# A nanobody against phosphoribosyl-AMP cyclohydrolase

A tryptophan lies in a short strand of phosphoribosyl-AMP cyclohydrolase, between a loop bearing arginine and another rich in glycine and serine. This enzyme of histidine biosynthesis is the target.

Target sequence: MFDTASLKYDANGLIPAIAQDHQSGEVLMMAWMNAEAVRQTLDSGRVTYWSRSRQGFWVKGESSGHVQKLVELRVDCDRDCLLLLVDQTGPACHTNRRSCFYTAIREGQEVVIMAPQNPSA

Starting nanobody: QVQLVESGGGSVQAGGSLRLSCAASGSLSSFKELAWFRQAPGKGREGVAVIYKNTFYGDAVKGRFTISQDNAKNTLYLQMNSLKPEDTAMYYCAATQKTDDDYGDDLEKSMSYWGQGTQVTVSS

The predicted pose of the binder on its target:
């Protein structure tokens, strides 16, 4: 039985977690988990982060429908970072983009490289 | 369409108290999150207090400020005690009917409705 206490959390009890589209390999976003968020994610199959600004759990997409279903959780070699292979419904980013990594730094300048998915309206 | 209107701001000496009110045109009980923010001159807007399942306070105001709501009066309050000059700011109430769990780590961006603000000035 995997023990979430075996992970290396930072001084605030948090570990970074990177979400990656399980089919395309696209990196979608990064957020933070405490040990209980890791346990809830593993138990439910629904990715649950820890919100630093609200000091509480954040079930990704619970209201929006843009859920992340966990396919596999991987631990990095130093045990201080997680990779979440997910089945992402819709956009992962609040900007209505598939990935939150939509701004590149090219030749010293910020360049937006991904348009919002459509609209809706 | 919901409107939020703050009142109760003003000038006060350090150590004093003020109570801010935020009147809502719709039912406060329909909101998932209710919050107060503030913006000091030359600074970004920061969260001060939020009601979301539980209450949370920013470290600078914890123990001095209290957020509360009166659903019968459709009014959100911020009781501000032991005021300091660094509390001088424009204070805003904010609310959302849907928890935007695509903004999970950014309270400000999750808010759907904002008041115009009320000024609080604390002199030393």
């Amino acid at each position: 039985m995997f023990d979430t206490a075996s992970l290396k959390y930072d001084a605030n009890g948090l570990i970074p977690a990177i979400a990656q589209d399980h089919q395309s390999g696209e990196v979608l976003m990064m957020a933070w988990m405490n040990a209980e968020a890791v346990r809830q994610t593993l138990d439910s199959g629904r990715v649950t982060y820890w919100s630093r600004s609200r000091q509480g759990f954040w079930v990704k997409g619970e209201s929006s429908g843009h859920v992340q279903k966990l396919v596999e959780l991987r631990v990095d070699c130093d045990r201080d970072c997680l990779l979440l292979l997910v089945d992402q419904t819709g956009p992962a980013c609040h900007t209505n983009r598939r990935s939150c990594f939509y701004t590149a730094i090219r030749e010293g300048q910020e360049v937006v490289i991904m348009a919002p998915q459509n609209p809706s309206a | 369409q919901v409107q939020l209107v703050e009142s109760g701001g003003g000038s006060v000496q350090a150590g004093g108290s003020l109570r801010l009110s935020c009147a809502a045109s719709g039912s406060l009980s329909s909101f998932k999150e209710l919050a107060w923010f503030r913006q000091a001159p030359g600074k970004g807007r920061e969260g001060v207090a939020v009601i979301y399942k539980n209450t949370f306070y920013g470290d600078a105001v914890k123990g001095r400020f209290t957020i509360s709501q009166d659903n019968a009066k459709n009014t959100l309050y911020l009781q501000m005690n032991s005021l300091k000059p660094e509390d001088t700011a424009m204070y805003y109430c904010a609310a959302t009917q849907k928890t935007d769990d695509d903004y999970g780590d950014d309270l400000e961006k999750s808010m759907s409705y904002w008041g115009q603000g009320t000024q609080v000035t604390v002199s030393s």

Every structure and binding outcome here comes from computation, and none has been measured. Each variant is compared with the template, the best design so far. Residues are numbered sequentially along each chain, not by an antibody convention. Substitutions are always in the nanobody, which starts without a reliable pose on the target.

## 1. Asp101His/Asp106Gln

With Asp101His/Asp106Gln, the nanobody is predicted to grip the target less well. Two carboxylates in CDR3, the third binding loop, give way to largely neutral polar groups. Neither design docks reliably, so contacts cannot explain the loss.

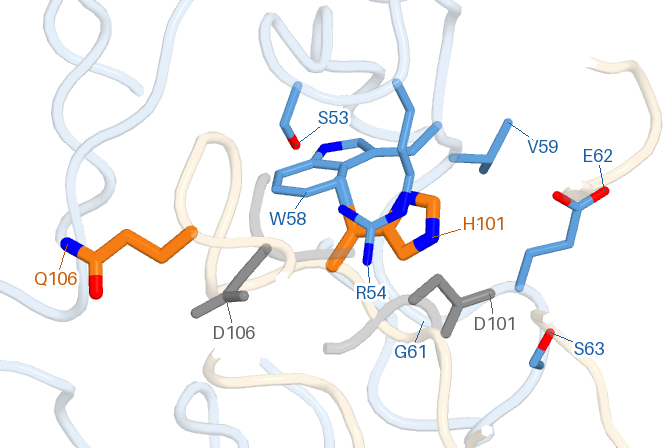
Asp101His/Asp106Gln with target Arg54, Trp58 and Glu62; close-ups show old side chains in gray, new ones in orange and target residues in blue. Each close-up shows one of several predicted models, with close polar atoms joined by dashes; the text follows the consensus of the predictions, so the two can differ.

## 2. Asp101Lys/Asp102Ser/Tyr103Lys

The predicted outcome of Asp101Lys/Asp102Ser/Tyr103Lys is a loss of binding. CDR3 gives up two acids and an aromatic ring and becomes more positive. With no dependable pose, no one change can be blamed.

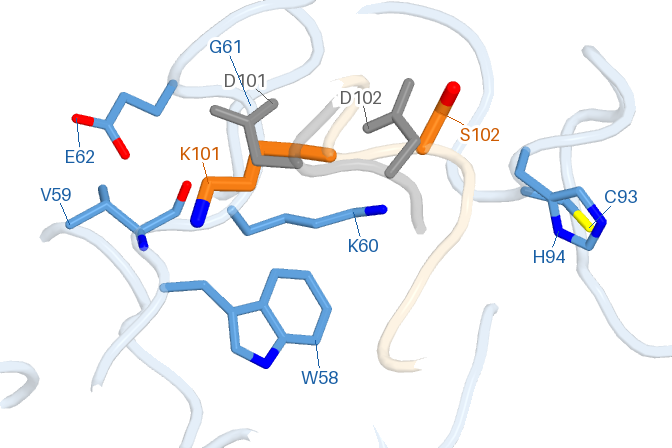
Asp101Lys and Asp102Ser with target Trp58, Glu62 and His94.

## 3. Phe56Ile/Thr99Asn

When Phe56Ile/Thr99Asn is introduced, the modelled complex is about as stable as before. Position 56 in CDR2 stays hydrophobic, position 99 in CDR3 stays polar, and the pose remains unresolved.

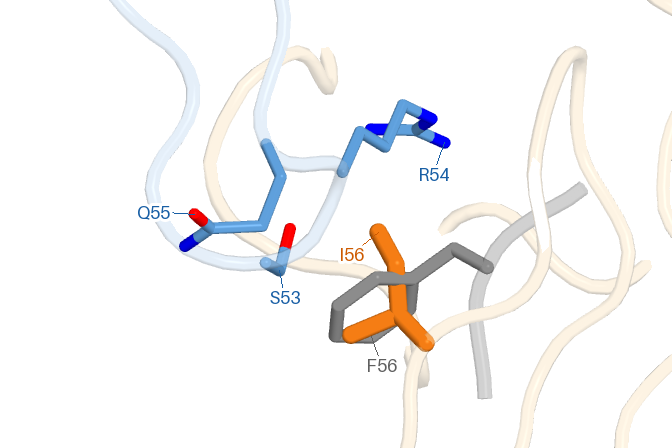
Phe56Ile with target Ser53, Arg54 and Gln55.

## 4. Leu28Ile/Phe56Tyr

The Leu28Ile/Phe56Tyr variant's predicted affinity is maintained. Both substitutions are conservative, moving a branch point in CDR1 and adding a hydroxyl in CDR2. Docking is still uncertain.

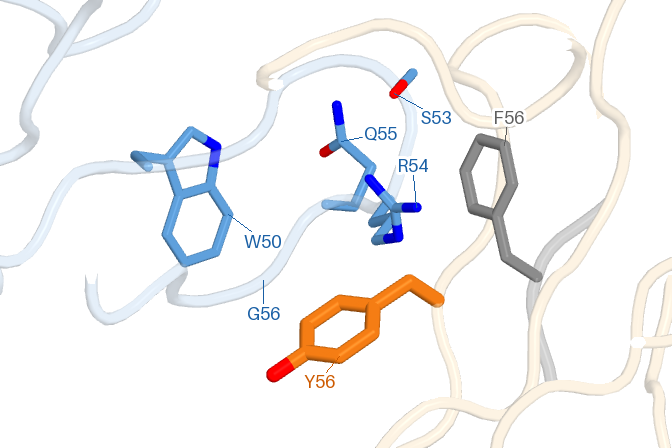
Phe56Tyr with target Arg54, Gln55 and Gly56.

## 5. Asp101Glu/Asp105Pro/Leu107Ile

In the presence of Asp101Glu/Asp105Pro/Leu107Ile, computed binding appears diminished. Proline removes a charge and restricts the backbone, which may disfavor a useful CDR3 shape, but no trustworthy pose supports this inference.

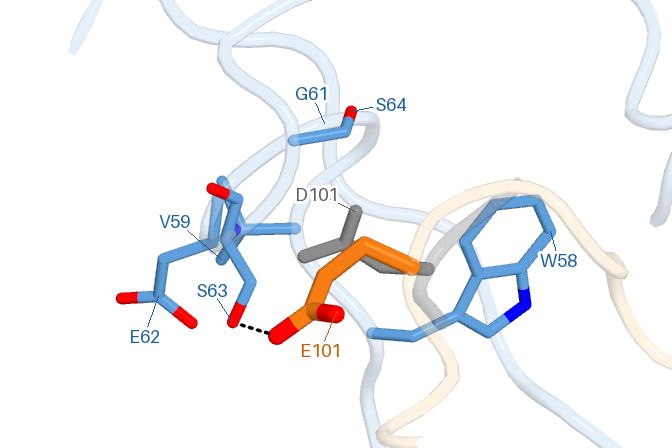
Asp101Glu with target Trp58, Glu62 and Ser63.

## 6. Asp101Gly/Asp102Arg

With Asp101Gly/Asp102Arg, the predicted grip on the target is weaker. Glycine adds flexibility to CDR3, and arginine reverses a charge. Both variants that replace Asp102 have now lost ground, although neither isolates it or docks reliably.

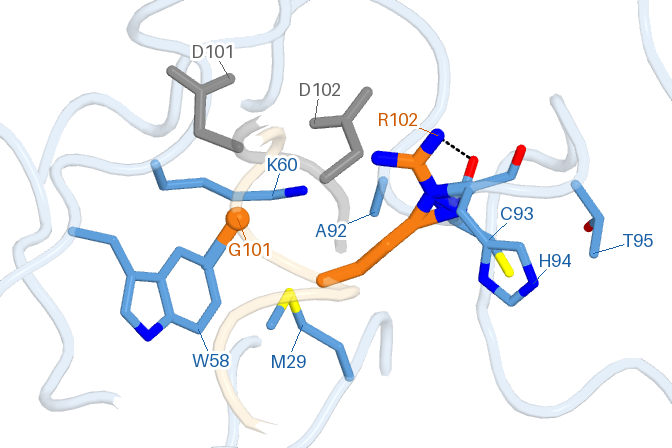
Asp101Gly/Asp102Arg with target Trp58, Lys60 and His94.

## 7. Glu33Arg/Phe56Met

The computed outcome of Glu33Arg/Phe56Met is a loss of binding. A CDR1 charge is reversed, and a CDR2 ring becomes a flexible chain. Other hydrophobic replacements at 56 were tolerated, casting suspicion on Glu33Arg, but there are no firm contacts to consult.

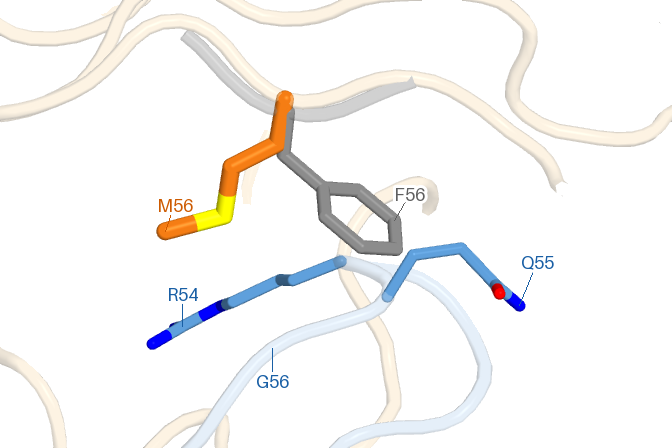
Phe56Met with target Arg54, Gln55 and Gly56, the old binder overlaid on the new pose.

## 8. Phe56Tyr/Asp101Glu

When Phe56Tyr/Asp101Glu is introduced, the predicted complex is essentially no tighter or weaker, and its pose stays undefined. Lengthening the acid at 101 seems tolerated, suggesting that the loss in variant 5 came from position 105 or 107.

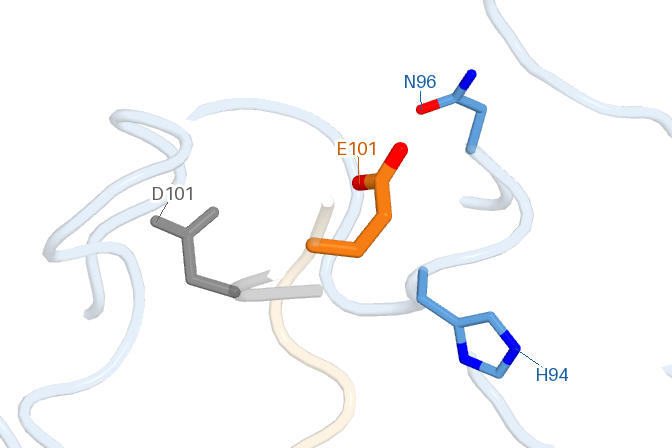
Asp101Glu with target His94 and Asn96, the old binder overlaid on the new pose.

## 9. Thr99Ser/Asp105Asn

The Thr99Ser/Asp105Asn variant's computed affinity decreases. CDR3 loses only a methyl group and a negative charge. Without a settled pose, the cause is unclear.

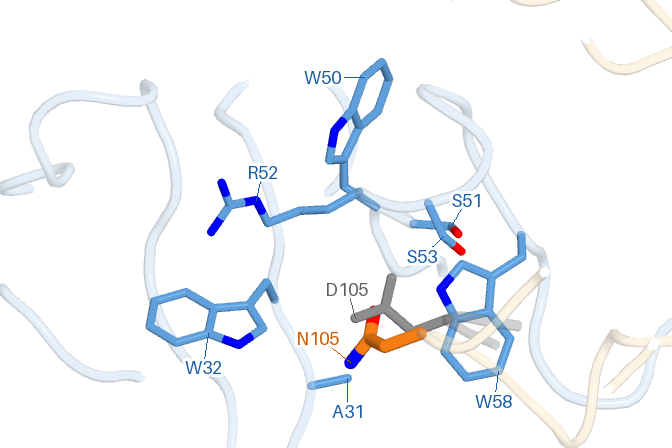
Asp105Asn with target Ser51, Arg52 and Ser53.

## 10. Phe56Tyr/Thr99Asn

In the presence of Phe56Tyr/Thr99Asn, predicted binding appears unaffected. The added CDR2 hydroxyl and CDR3 amide yield no reliable pose, and the starting design remains the template.

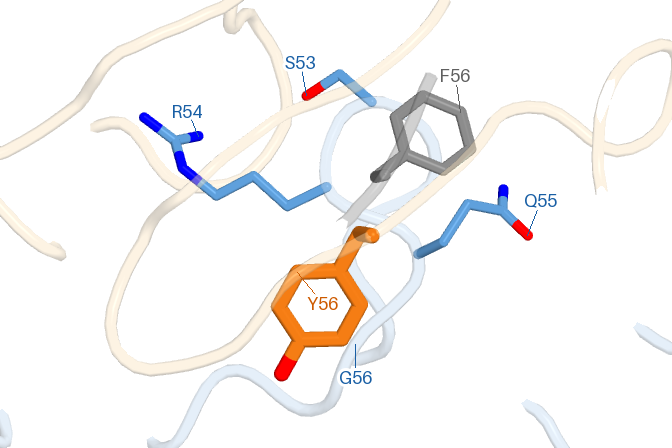
Phe56Tyr with target Ser53, Arg54 and Gln55.

## 11. Tyr52Trp/Phe56Thr

With Tyr52Trp/Phe56Thr, the nanobody is predicted to grip the target better, and a well-defined pose emerges. In CDR2, Trp52 rests against the target's Arg54 and Gly56. Thr56 hydrogen-bonds to the backbone of that arginine and lies against target Gln55.

A broad indole plausibly suits the flat guanidinium of arginine and the backbone that glycine leaves exposed. Threonine offers a short-reach hydroxyl that none of the earlier residues at 56 had. The two substitutions share the credit and both enter the template.

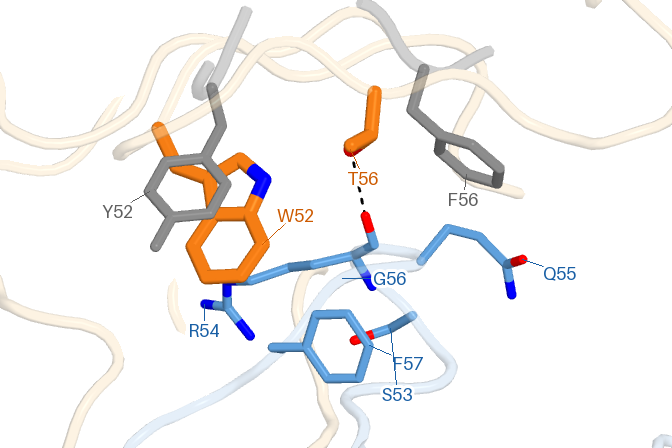
Tyr52Trp/Phe56Thr with target Arg54, Gln55 and Gly56.

## 12. Lys53Asp/Asp105Asn

The predicted outcome of Lys53Asp/Asp105Asn is a large loss of binding, and the defined pose disappears. In the template, CDR2's Lys53 forms a salt bridge with target Glu62 and a hydrogen bond to the backbone of target Phe57. Aspartate can replace neither and would probably repel the glutamate.

In CDR3, Asp105 lies against the target's Ser51 and Arg52, hydrogen-bonds to the backbone of its Arg52 and Ser53, and pairs with the Arg52 charge. Neutral asparagine forfeits that pairing. Either substitution could contribute, and the template stands.

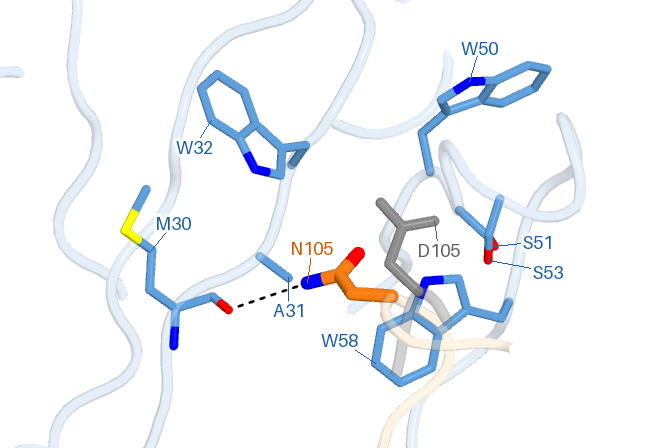
Asp105Asn with target Trp50, Ser51 and Ser53.

## 13. Thr99Asn/Asp101Tyr

When Thr99Asn/Asp101Tyr is introduced, the modelled complex is tighter. Position 99 only grazes target Ser63, before and after. Asp101 had hydrogen-bonded to the target's Trp58 and its loop from Glu62 to Ser64. Tyr101 instead packs against target Arg54, Trp58, Glu62 and Ser63, and hydrogen-bonds to Glu62.

Elsewhere, the nanobody's Trp52 gains contact with target Trp58, and its Lys53 packs against target Glu62. Its Asp102 loses a hydrogen bond to target His66 and contact with target His94.

Tyrosine probably helps by covering more surface and placing a hydrogen-bond donor, rather than a like charge, beside the glutamate. Asn99 is not tested alone, however, and both substitutions carry forward.

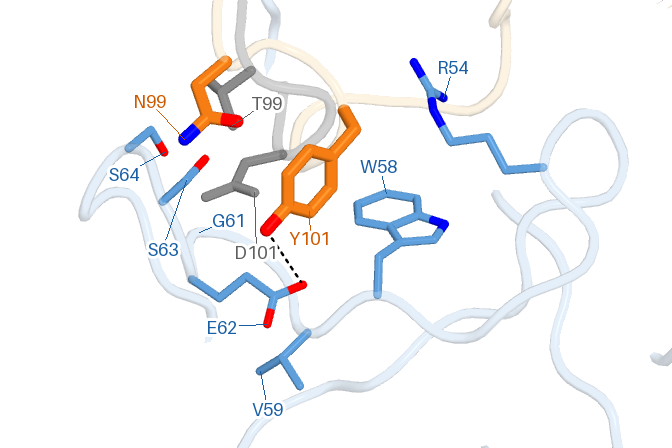
Thr99Asn/Asp101Tyr with target Arg54, Trp58, Glu62 and Ser63.

## 14. Leu28Ile/Gln97Lys/Asp105Arg

The Leu28Ile/Gln97Lys/Asp105Arg variant's predicted affinity increases greatly. Positions 28 in CDR1 and 97 in CDR3 make no persistent target contact in either design. Position 105 changes partners, abandoning the target's Ser51, Arg52 and Ser53, salt bridge included. Arg105 packs against and hydrogen-bonds to target His94, while its backbone bonds to target Arg54. The nanobody's Trp52 loses its contact with target Trp58.

Arginine's reach probably lets it link two target loops, which the shorter asparagine and proline are unlikely to do. Indirect help from the other substitutions remains possible, and all three join the template. Since the Asp105 salt bridge proves dispensable here, Lys53Asp becomes the likelier culprit in variant 12.

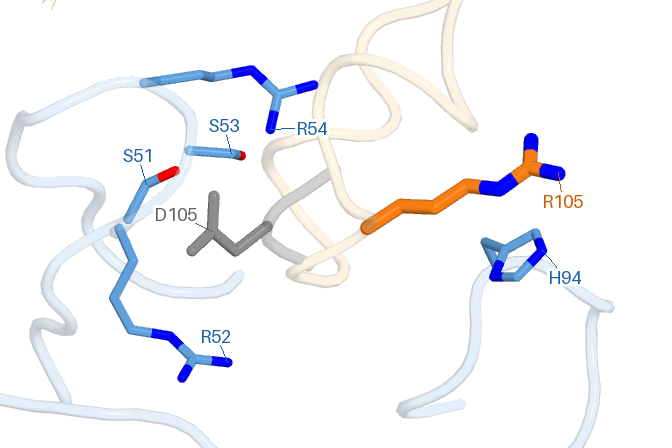
Asp105Arg with target Arg52, Ser53, Arg54 and His94.

## 15. Trp52Ser/Thr56Tyr

In the presence of Trp52Ser/Thr56Tyr, predicted binding appears sharply diminished. Ser52 keeps no lasting contact where tryptophan covered target Arg54 and Gly56. Tyr56 lies against target Arg54, Gln55 and Gly56 but lacks threonine's hydrogen bond to the backbone.

The pose shifts. The nanobody's Lys53 loses its bonds to target Phe57 and Glu62, and its Tyr101 no longer bonds to Glu62. A large ring at 52 with a small polar residue at 56 seems to seat CDR2 in a way the reverse arrangement cannot. The template is retained.

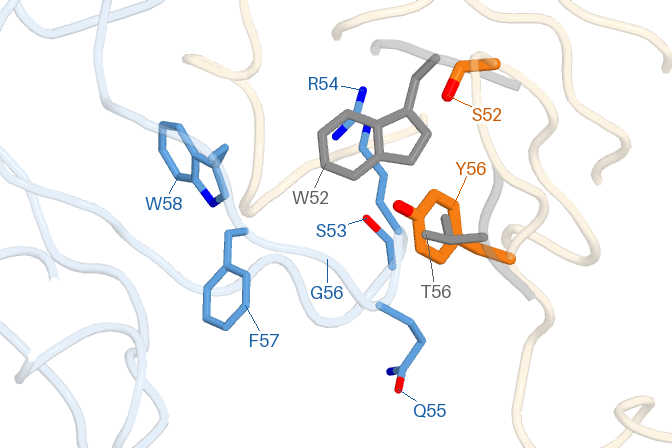
Trp52Ser/Thr56Tyr with target Arg54, Gln55, Gly56 and Phe57.

## 16. Val50Glu/Asp102Leu

With Val50Glu/Asp102Leu, the predicted grip is far weaker, and no reliable pose survives. In the template, CDR2's Val50 packs against target Arg54. Glutamate might seem a natural partner for arginine, but could be too long and polar for this position.

In CDR3, Asp102 bonds through its own backbone to target Trp58. It also hydrogen-bonds to the target backbone from Gly61 to Ser64 and to the Ser64 side chain. A carboxylate suits such a run of amide donors, whereas leucine's side chain accepts no hydrogen bonds. This fits variants 2 and 6, although Asp102 is never replaced alone.

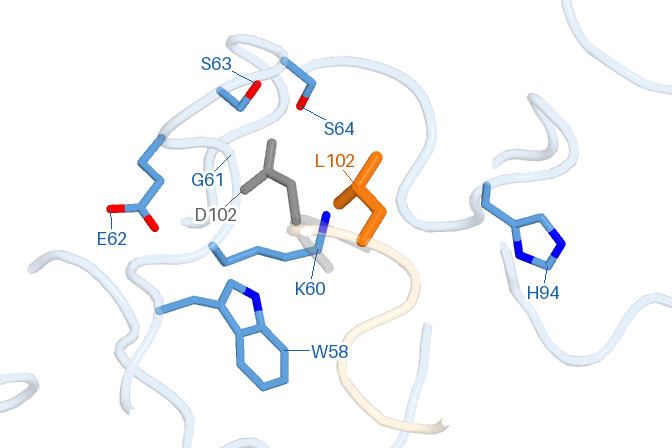
Asp102Leu with target Trp58 and Gly61 to Ser64, the variant overlaid on the earlier design's pose.

## What the target wants

The best design is variant 14, Leu28Ile/Tyr52Trp/Phe56Thr/Gln97Lys/Thr99Asn/Asp101Tyr/Asp105Arg, which has a well-defined modelled interface and is predicted to bind far better than the start.

Final nanobody: QVQLVESGGGSVQAGGSLRLSCAASGSISSFKELAWFRQAPGKGREGVAVIWKNTTYGDAVKGRFTISQDNAKNTLYLQMNSLKPEDTAMYYCAATKKNDYDYGRDLEKSMSYWGQGTQVTVSS

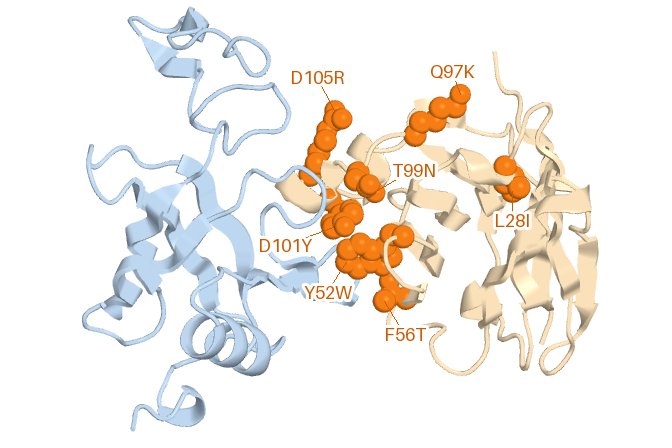
The final complex, with the target in pale blue, the nanobody in pale orange and side chains that differ from the start as orange spheres.

The predictions favor surrounding the target's Arg54. The nanobody supplies an acid at 33 for a salt bridge, a compact hydrophobe at 50, and aromatic rings at 52 and 101. Its Leu107 adds packing, Ser110 adds a hydrogen bond, and a small hydroxyl residue at 56 meets the arginine's backbone.

At the target's loop from Gly61 to Ser64, the models favor lysine at 53 and tyrosine at 101 to engage Glu62, and aspartate at 102 to bond with the backbone. The nanobody's Asn99 adds a hydrogen bond to target Ser63. Toward target His94, they favor a long donor at 105 and tyrosine at 103, which also covers target Ser64, His66, Ala92 and Cys93 and hydrogen-bonds to His66.

The predictions disfavor an acid at 50 or 53, a base at 33, loss of the carboxylate at 102, and a small residue at 52 paired with a bulky one at 56. Each of these warnings rests on substitutions made in combination.